Computed effects of side-chain changes in a nanobody directed at a Bacillus IDEAL domain-containing protein

The target was an IDEAL domain-containing protein from Bacillus; the sequence used may be one domain of it. The binder was a nanobody, a single antibody domain that meets its target mainly through three loops, CDR1, CDR2 and CDR3. Residues are numbered sequentially along each chain.

Target sequence: MRNIVEGDWVEALGEVDRRMFHISGYVVKISEGEILVKTTKGKYTAVPKHWVKNLDVTITKDELKALIDLSLDIKDEHLFRMCVRDLQALQDK
Starting nanobody sequence: EVQLAESGGGLVEPGGSLRLSCAASGRIFLLTEMGWGRQAPGKQRELVATINKVGETNYVDSVKGRFTISRDNAKNTVYLQMNSLKPEDTAVYYCNAEQETSNDGSYDSWGQGTQVTVSS

Here is the predicted structure of the unmutated complex.
Amino acid sequence: MRNIVEGDWVEALGEVDRRMFHISGYVVKISEGEILVKTTKGKYTAVPKHWVKNLDVTITKDELKALIDLSLDIKDEHLFRMCVRDLQALQDK
Amino acid sequence: EVQLAESGGGLVEPGGSLRLSCAASGRIFLLTEMGWGRQAPGKQRELVATINKVGETNYVDSVKGRFTISRDNAKNTVYLQMNSLKPEDTAVYYCNAEQETSNDGSYDSWGQGTQVTVSS
């Protein structure tokens, strides 16, 4: 698996105390042993790096549209521009 | 489980100040937001202040300008600085922590509470 970088869309899966956790989102910050992810629900949470199972997550058009709406609500220009670019790429045939 | 330990409550005169602290321990992974709620006698608990991992805060209108929430991520501790206290701020104050879940969004944990009484 290639190195995780800021801006990667990731899927992370882990188990703690017999609970399964499935986190999908955008890597905001990388630290030793963990990454800070802005989830597809707009929350910020830290996950262990070894939970990352997929760095080539395909984000759906509906998910991108929801993140665009979120980025406008929280005034996150970088997230907005990235999501718009990715949405346009998916809409091209 | 997440364990939440509140402190800093007490009796204070109107116009006075108190600082509440809440330390989270135990299963603190995947915490998203922490905050404070309060419950006055005979009323429903209301969330009064929240802060997320990037420091974004929200307050109810009745405490804006008087209360300040802050977070020490290294200690998993939140603080509520309460200034210009009024009798209507009298309540049990509860620490709140939210965790991300995979299926239905979030799960909230609440502390045991600390009494704040504002009385002359």
């Amino acid at each position: 698996m290639r190195n995780i970088v800021e801006g990667d869309w990731v899927e992370a899966l882990g188990e703690v105390d017999r609970r399964m956790f499935h986190i999908s989102g955008y890597v905001v910050k990388i630290s030793e042993g963990e990454i800070l992810v802005k989830t597809t629900k707009g929350k910020y949470t830290a996950v262990p790096k070894h939970w990352v199972k997929n760095l080539d997550v395909t984000i759906t058009k509906d998910e991108l549209k929801a993140l665009i709406d979120l980025s406008l609500d929280i005034k996150d220009e970088h997230l907005f521009r990235m999501c718009v670019r990715d949405l346009q790429a998916l809409q091209d045939k | 489980e997440v364990q939440l330990a509140e402190s800093g409550g007490g009796l204070v005169e109107p116009g006075g100040s108190l600082r509440l602290s809440c330390a989270a321990s135990g299963r603190i992974f995947l915490l998203t937001e922490m905050g404070w709620g309060r419950q006055a006698p005979g009323k429903q608990r209301e969330l009064v202040a929240t802060i997320n991992k990037v420091g974004e805060t929200n307050y109810v209108d009745s405490v804006k300008g008087r209360f300040t929430i802050s977070r020490d991520n290294a200690k998993n501790t939140v603080y509520l600085q309460m200034n210009s206290l009024k009798p209507e701020d009298t309540a049990v104050y509860y620490c709140n922590a939210e965790q991300e879940t995979s299926n239905d969004g979030s799960y909230d944990s609440w502390g045991q509470g600390t009494q704040v009484t504002v009385s002359s």

The target surface considered here lies mostly on strands, with Asp17, Thr40 and Lys41 in loops and Trp51 in a helix. It mixes nonpolar side chains (Val16, Phe21, Ile23, Leu36, Val47, Pro48) with basic ones (Arg19, Lys41, Lys43) and the acidic Asp17 and Glu34. No well-defined pose was predicted for the starting nanobody, so its own contacts are unknown. Structures and effects alike were computed from models, not measured by experiment. Each mutant was compared with the template, the best design so far, and replaced it only if computed to be favorable.

Mutant 1. The changes were lysine in place of Arg27, asparagine in place of Leu30 and tyrosine in place of Thr32, all in CDR1, and serine in place of Lys53 in CDR2. Together they were predicted to be about neutral, and the template was kept. In the mutant's model, Asn30 hydrogen-bonded to target Glu34, while Tyr32 lightly touched Val16 and Phe21. Ser53 made only slight contact with Leu36, Tyr44, Thr45 and Ala46, and Lys27 had no lasting contact. Without a template pose, the gains and losses could not be weighed.

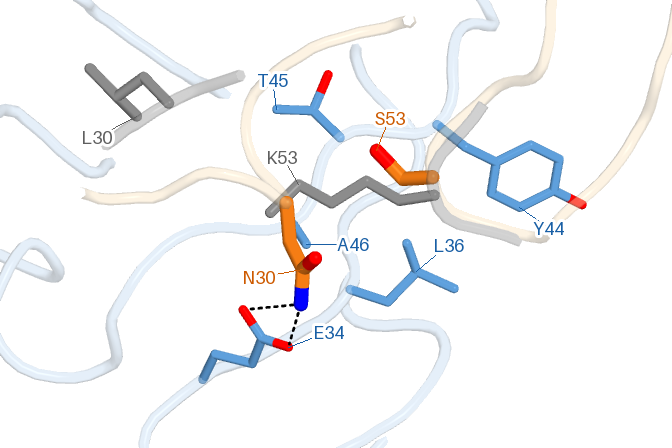
Asparagine in place of Leu30 and serine in place of Lys53, near target Glu34, Leu36, Tyr44, Thr45 and Ala46; old side chains are gray, new ones orange and target residues blue. These views use one predicted model apiece and draw its polar contacts as dashes; the text goes by what most predictions agree on, which may be fewer bonds.

Mutant 2. Leucine in place of Phe29 (CDR1), lysine in place of Asn52 (CDR2), and leucine in place of Asp104 and arginine in place of Gly105 (both CDR3) were combined. Predicted affinity was lower, and the template stayed unchanged. Neither design had a dependable pose, so no contacts could explain the result or separate the four changes.

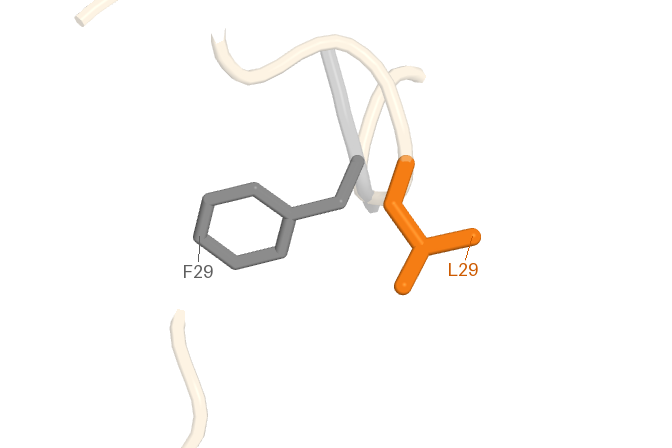
Leucine in place of Phe29, with no target residue close enough to be drawn.

Mutant 3. This mutant carried glycine in place of Leu30 and serine in place of Thr32 in CDR1, proline in place of Asn52 in CDR2, and threonine in place of Glu100 in CDR3. It was predicted to bind more weakly than the template, which was retained. Again neither model gave a trustworthy pose, and the cause remained open.

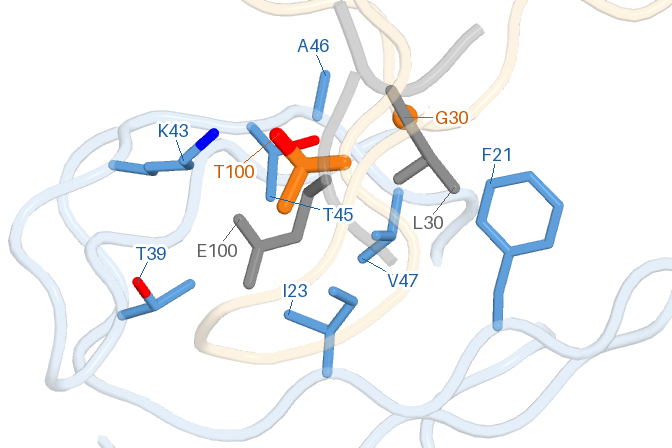
Glycine in place of Leu30 and threonine in place of Glu100, with target Phe21, Ile23, Thr39, Lys43, Thr45, Ala46 and Val47.

Mutant 4. Two neighboring CDR3 residues were changed: leucine in place of Glu100 and isoleucine in place of Thr101. The pair was predicted to bind far more tightly, and both changes entered the template. A well-defined pose now appeared. Leu100 packed against target Ile23, Lys43 and Thr45, and the backbone of Ile101 hydrogen-bonded with that of His22. The added nonpolar surface probably suited the area around Ile23, though the two contributions cannot be separated.

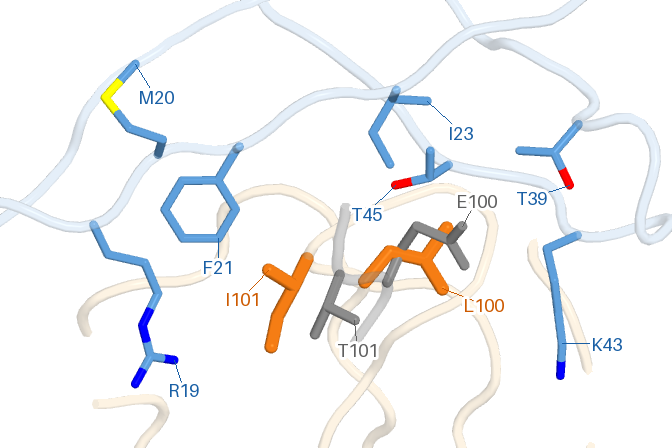
Leucine in place of Glu100 and isoleucine in place of Thr101, with target Arg19, Met20, Phe21, Ile23, Thr39, Lys43 and Thr45.

Mutant 5. Phenylalanine in place of Leu30 (CDR1) was combined with three CDR3 changes: tyrosine in place of Glu98, tyrosine in place of Asp104 and histidine in place of Tyr107. The set was computed to be strongly unfavorable, so the template stood. In the template, Leu30 packed on target Phe21, Ile23 and Trp51, and its backbone hydrogen-bonded to Thr45. Glu98 and Asp104 formed salt bridges with Lys43 and Lys41, and Tyr107 lightly touched Arg19. The mutant had no reliable pose; removing two negative charges that faced lysines may have contributed.

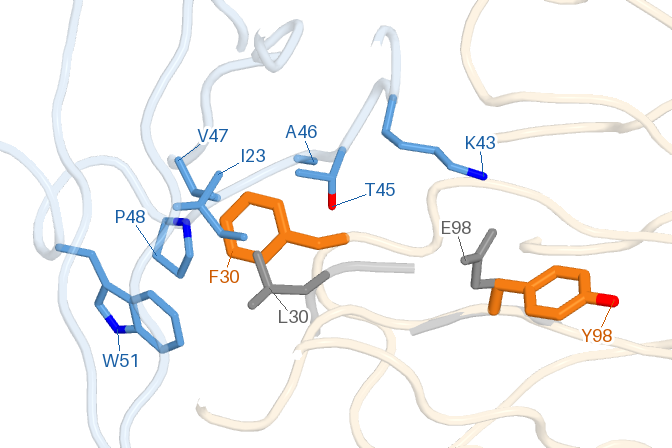
Phenylalanine in place of Leu30 and tyrosine in place of Glu98, laid onto the template's pose, with target Ile23, Lys43, Thr45, Ala46, Val47, Pro48 and Trp51.

Mutant 6. The single change was serine in place of Thr32 in CDR1. It was predicted to be beneficial and was carried into the template. Both side chains hydrogen-bonded to the backbone of target Tyr44. Elsewhere, Glu98 gained packing on Lys43 while Glu33 lost a salt bridge with the same lysine. These mixed shifts do not clearly explain the gain.

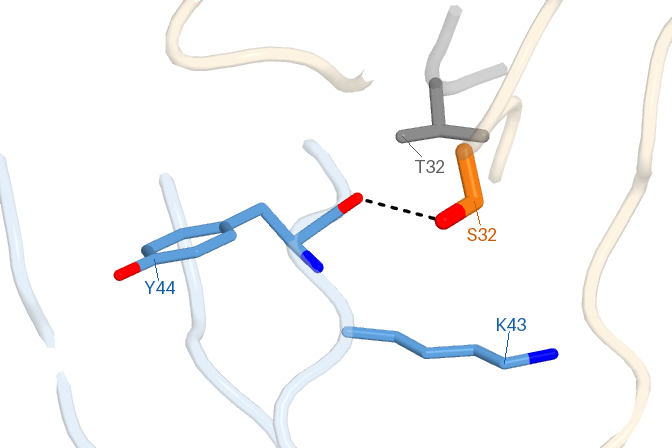
Serine in place of Thr32, beside target Lys43 and Tyr44.

Mutant 7. Histidine in place of Phe29 (CDR1) was joined by tyrosine in place of Leu100, phenylalanine in place of Ile101 and glutamate in place of Asp104 (all CDR3). Predicted affinity was much lower, and the template was not altered. Phe29 had packed on target Val16, Phe21 and Trp51, Leu100 on Ile23, Lys43 and Thr45, and Ile101 on Phe21. Asp104 had paired with Lys41. No dependable pose survived. The larger side chains at 100 and 101 may have fitted poorly, but the combination leaves this unproven.

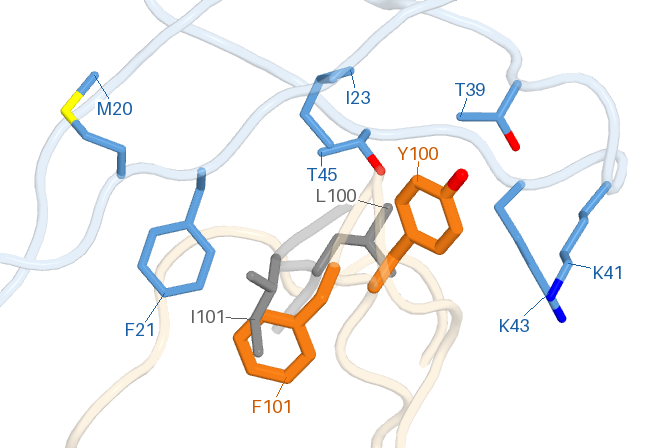
Tyrosine in place of Leu100 and phenylalanine in place of Ile101, with target Met20, Phe21, Ile23, Thr39, Lys41, Lys43 and Thr45.

Mutant 8. The changes were isoleucine in place of Leu31 and aspartate in place of Glu33 in CDR1, with tyrosine in place of Ile101 and glutamate in place of Tyr107 in CDR3. The modelled interaction became much weaker, and none was kept. In the template, the backbone of Leu31 hydrogen-bonded to target Thr45, Ile101 packed on Phe21, and Tyr107 packed on Arg19; Glu33 had no steady contact. The mutant's pose was unreliable. Tyrosine is bulkier and more polar than isoleucine, a possible factor beside Phe21.

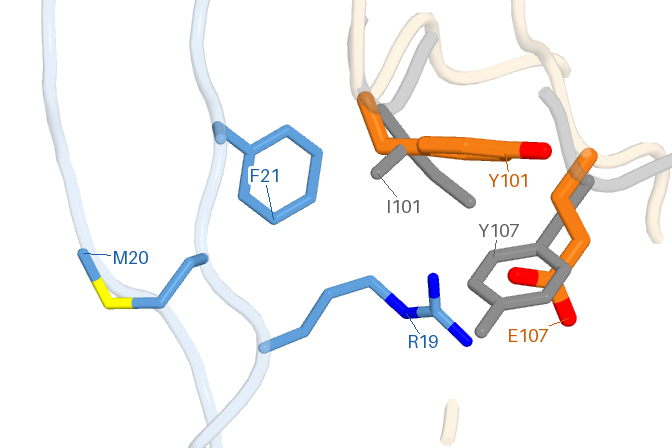
Tyrosine in place of Ile101 and glutamate in place of Tyr107, with target Arg19, Met20 and Phe21.

Mutant 9. Isoleucine in place of Leu31 in CDR1 was tested alone. It was predicted to be deleterious, and Leu31 remained in the template. The backbone hydrogen bond to target Thr45 gave way to a light touch. Leu30 lost packing on Ile23 and Val47, and Phe29 lost Phe21. New contacts formed from Glu1 to Asp17, Phe29 to Pro48 and Ile101 to Arg19, but apparently did not compensate. Since the two residues are similarly nonpolar, the difference may lie in their shape.

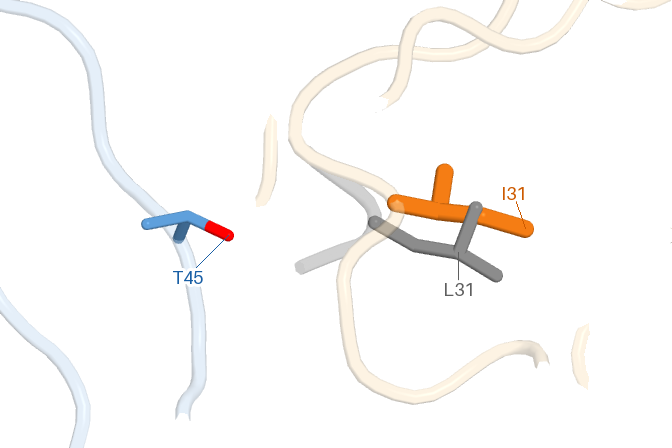
Isoleucine in place of Leu31, beside target Thr45.

Mutant 10. Asparagine in place of Asp104 in CDR3 was also tested alone. Predicted affinity was lower, and the aspartate was retained. Asp104 had formed a salt bridge with target Lys41, whereas Asn104 only grazed it. Glu33 gained a salt bridge with Lys43, yet the mutant still fared worse. The likely reason is the lost negative charge opposite Lys41.

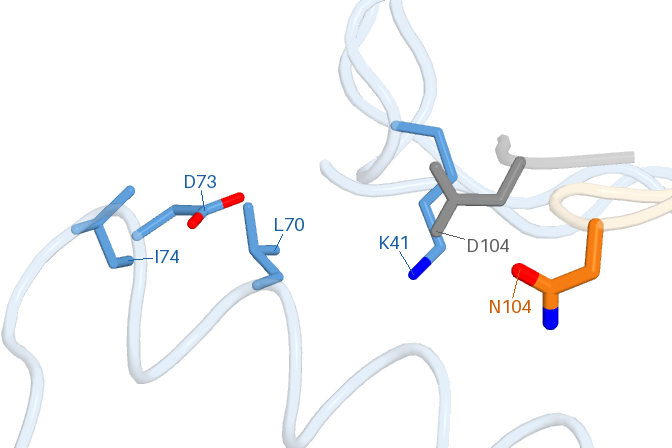
Asparagine in place of Asp104, with target Lys41, Leu70, Asp73 and Ile74.

Mutant 11. Four changes were combined: isoleucine in place of Leu31 (CDR1), leucine in place of Lys53 (CDR2), and leucine in place of Gln99 and aspartate in place of Gly105 (both CDR3). This mutant was predicted to bind more tightly, and all four changes joined the template. Ile31 kept the backbone hydrogen bond to target Thr45, and Leu53 packed on Leu36, Tyr44 and Thr45 as Lys53 had. Residues 99 and 105 lacked steady contacts before and after. Phe29 moved from Val16 and Phe21 to Glu34, Val47 and Pro48, while Arg27 lost its salt bridge with Asp17. A nonpolar residue at 53 may have suited Leu36, but the gain belongs to the set; isoleucine at 31 had been unfavorable alone in the earlier template.

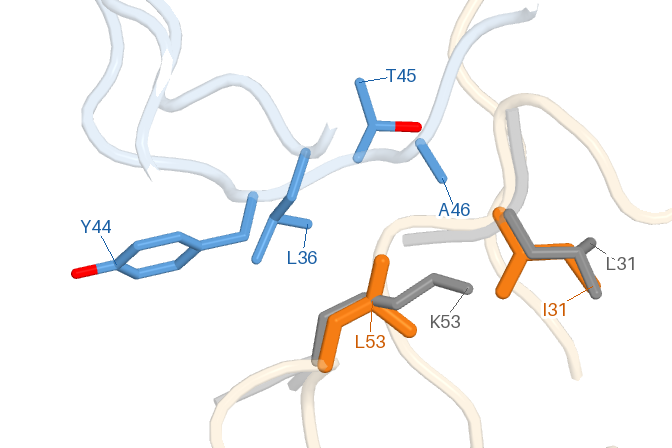
Leucine in place of Lys53 and isoleucine in place of Leu31, with target Leu36, Tyr44, Thr45 and Ala46.

Mutant 12. Two CDR1 changes, leucine in place of Phe29 and phenylalanine in place of Ser32, were made together. They were computed to be unfavorable, and the template was preserved. Leu29 packed on target Pro48 and Trp51 instead of Glu34, Val47 and Pro48. Phe32 packed on Lys43, where Ser32 had lightly touched Lys43, Tyr44 and Thr45. Leu30 lost a backbone hydrogen bond with Ala46, and Glu98 lost its salt bridge with Lys43. That lost charge pairing may have outweighed the new packing.

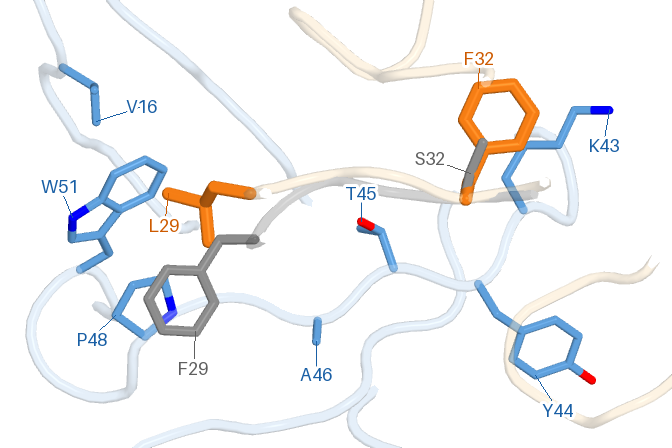
Leucine in place of Phe29 and phenylalanine in place of Ser32, with target Val16, Lys43, Tyr44, Thr45, Ala46, Pro48 and Trp51.

Mutant 13. Glutamate in place of Ile31 (CDR1) was paired with serine in place of Asn103 (CDR3). The mutant was predicted to bind far more weakly, and neither change was adopted. The backbone hydrogen bond from residue 31 to target Thr45 disappeared, leaving slight contact with Tyr44. Asn103 had hydrogen-bonded to Ser24, including its backbone, and to Thr40; Ser103 made only light contacts there. Phe29 also lost Glu34 and Val47, and Leu30 its backbone bond with Ala46. Serine's shorter side chain may explain the loss at 103, but not how much each change cost.

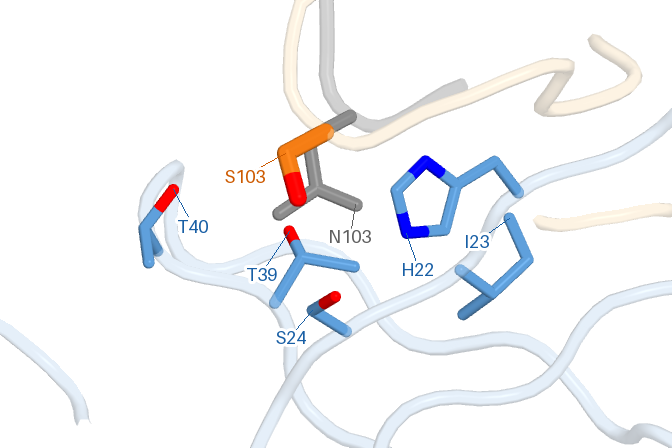
Serine in place of Asn103, with target His22, Ile23, Ser24, Thr39 and Thr40.

Mutant 14. Glutamine in place of Phe29 in CDR1 was the only change. It was predicted to be deleterious, and Phe29 stayed. The phenylalanine had packed on target Glu34, Val47 and Pro48; the glutamine packed on Trp51 instead. A polar side chain probably gained less from this largely nonpolar area than an aromatic one.

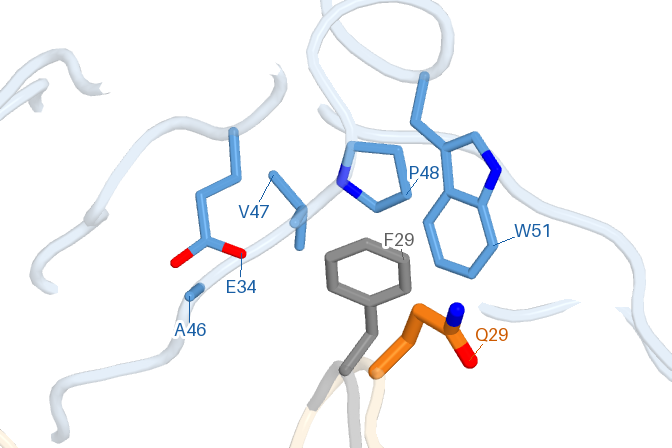
Glutamine in place of Phe29, with target Glu34, Ala46, Val47, Pro48 and Trp51.

Mutant 15. Glutamine in place of Leu30 (CDR1), phenylalanine in place of Leu53 (CDR2), and arginine in place of Glu98 and lysine in place of Asp104 (both CDR3) were combined. Predicted affinity fell sharply, and the template persisted. Leu30 had packed on target Phe21, Ile23 and Trp51, and Leu53 on Leu36, Tyr44 and Thr45. No reliable pose replaced these contacts. The two new positive charges would be expected to repel Lys43 and Lys41, the former salt-bridge partners of Glu98 and Asp104.

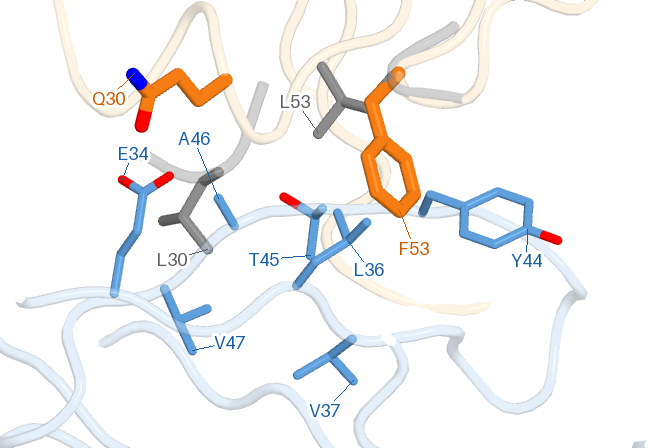
Glutamine in place of Leu30 and phenylalanine in place of Leu53, laid onto the template's pose, with target Glu34, Leu36, Val37, Tyr44, Thr45, Ala46 and Val47.

Mutant 16. The changes were glutamine in place of Leu53 in CDR2, and proline in place of Ile101, asparagine in place of Asp104 and arginine in place of Ser106 in CDR3. The combination was computed to be highly unfavorable and was set aside. It removed a template in which Leu53 packed on target Leu36, Tyr44 and Thr45, Ile101 packed on Arg19 and Phe21, and Asp104 paired with Lys41. Ser106 had barely met Lys43. The mutant's pose was not dependable. Loss of the charge at 104 probably contributed, as asparagine there had been unfavorable alone.

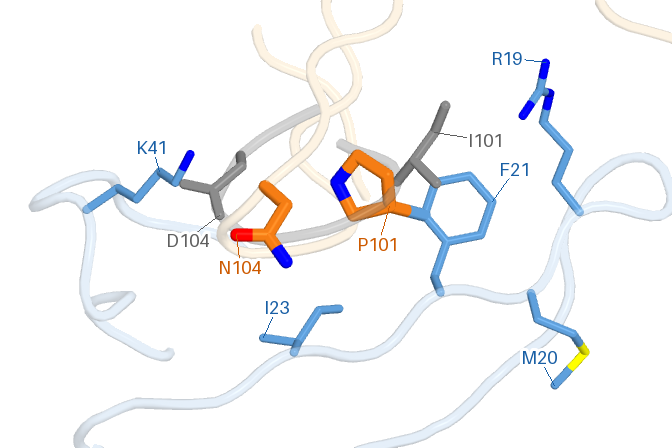
Proline in place of Ile101 and asparagine in place of Asp104, with target Arg19, Met20, Phe21, Ile23 and Lys41.

Mutant 17. Glutamate in place of Phe29 and threonine in place of Leu30 (CDR1) were combined with isoleucine in place of Asn103 and phenylalanine in place of Tyr107 (CDR3). The mutant was predicted to bind more weakly, and the template was maintained. Thr30 kept every listed contact of Leu30. Glu29 packed on target Pro48 and Trp51, and Phe107 packed on Arg19 and Phe21. Ile103 packed on Thr40 and Lys41 but lost the hydrogen bonds to Ser24 and Thr40, a plausible cost of replacing a polar side chain with a nonpolar one. Arg27 regained a salt bridge with Asp17, while Leu100 exchanged Ile23 for Lys43.

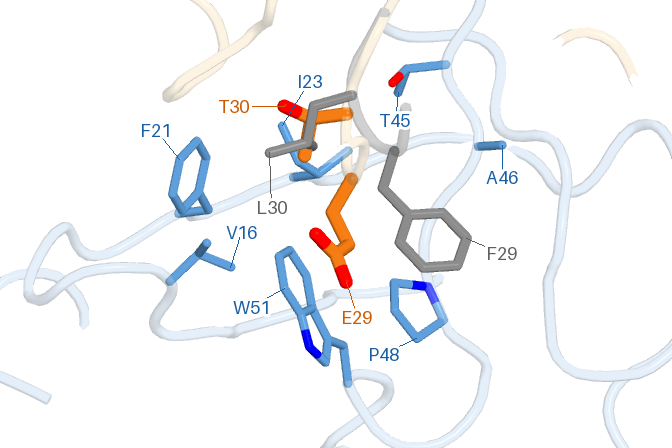
Threonine in place of Leu30 and glutamate in place of Phe29, with target Val16, Phe21, Ile23, Thr45, Ala46, Pro48 and Trp51.

Mutant 18. Aspartate in place of Leu30 in CDR1 was tested alone. It was predicted to be severely deleterious, and Leu30 was kept. Packing on target Phe21, Ile23 and Trp51 vanished, as did the backbone hydrogen bonds to Thr45 and Ala46; Asp30 only brushed Ala46. Phe29 lost its contacts too. New contacts from Ile31 to Ala46, Glu33 to Lys43 and Leu99 to Phe21 did not offset this. A charged side chain was probably ill suited to the nonpolar surroundings.

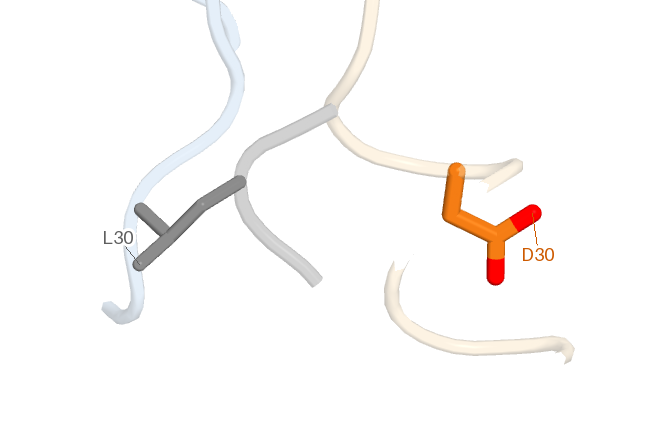
Aspartate in place of Leu30, with the old binder laid onto the new pose and no target residue close enough to be drawn.

Mutant 19. Tyrosine in place of Leu30 and aspartate in place of Ile31 (CDR1) were combined with serine in place of Leu100 and glutamate in place of Ser102 (CDR3). The modelled interaction weakened greatly, and the template again stood. Leu30 had anchored on target Phe21, Ile23 and Trp51, Leu100 had packed on Ile23 and Thr45, and Ser102 had lightly touched His22 and Ile23. The mutant lacked a well-defined pose. Serine at 100 offers less nonpolar surface to Ile23, one possible factor among four changes.

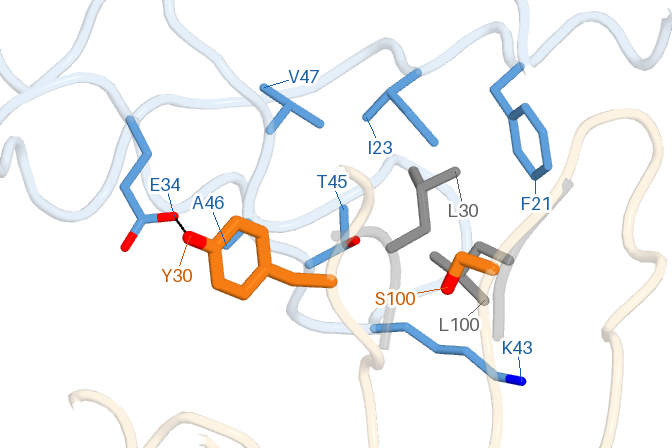
Tyrosine in place of Leu30 and serine in place of Leu100, with target Phe21, Ile23, Glu34, Lys43, Thr45, Ala46 and Val47.

The best design overall was mutant 11, which also carried the changes from mutants 4 and 6. It was predicted to bind far more tightly than the starting nanobody, with a well-defined modelled interface.

Final nanobody sequence: EVQLAESGGGLVEPGGSLRLSCAASGRIFLISEMGWGRQAPGKQRELVATINLVGETNYVDSVKGRFTISRDNAKNTVYLQMNSLKPEDTAVYYCNAELLISNDDSYDSWGQGTQVTVSS

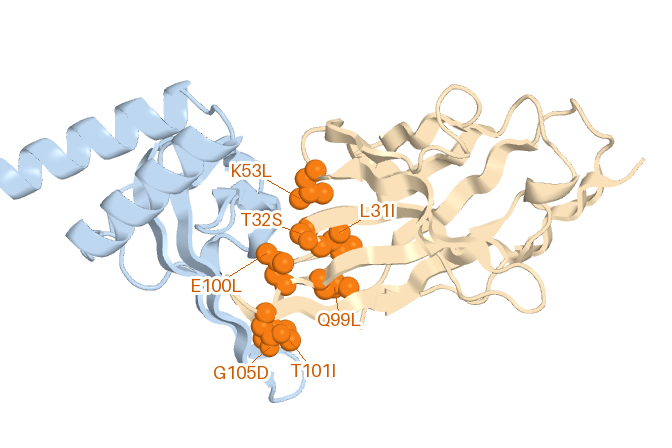
The whole final complex, with the target pale blue, the binder pale orange and the side chains that differ from the start shown as orange spheres.

What this target wants from a binder

The predictions favored a nonpolar core flanked by negative charges. At position 30, leucine served the pocket formed by target Phe21, Ile23 and Trp51. Aspartate there was strongly unfavorable by itself; threonine preserved the contacts, but only within a weaker combination. At position 29, phenylalanine was favored near Val47 and Pro48, and glutamine alone was worse.

In CDR3, leucine at 100 and isoleucine at 101 arrived together with the large predicted gain. Replacements at either position later appeared only in poor combinations, so their separate worth is uncertain. Aspartate at 104 had the clearest charge role, facing Lys41: neutral asparagine was unfavorable alone. Glutamate at 98 likewise faced Lys43, but its replacements were never isolated. Asparagine at 103 suited the polar Ser24 and Thr40, again with support only from combined changes.

Serine at 32 was favored over threonine, for reasons the contacts did not reveal. Leucine at 53 packed well beside Leu36 and Tyr44, although lysine made the same contacts. Position 31 depended on context: its backbone contact with Thr45 mattered more visibly than the choice between leucine and isoleucine.

The predictions therefore advise against placing a charge at position 30, removing the negative charge at 104, or putting positive charges opposite Lys41 and Lys43. Whether the final nanobody truly binds remains unknown.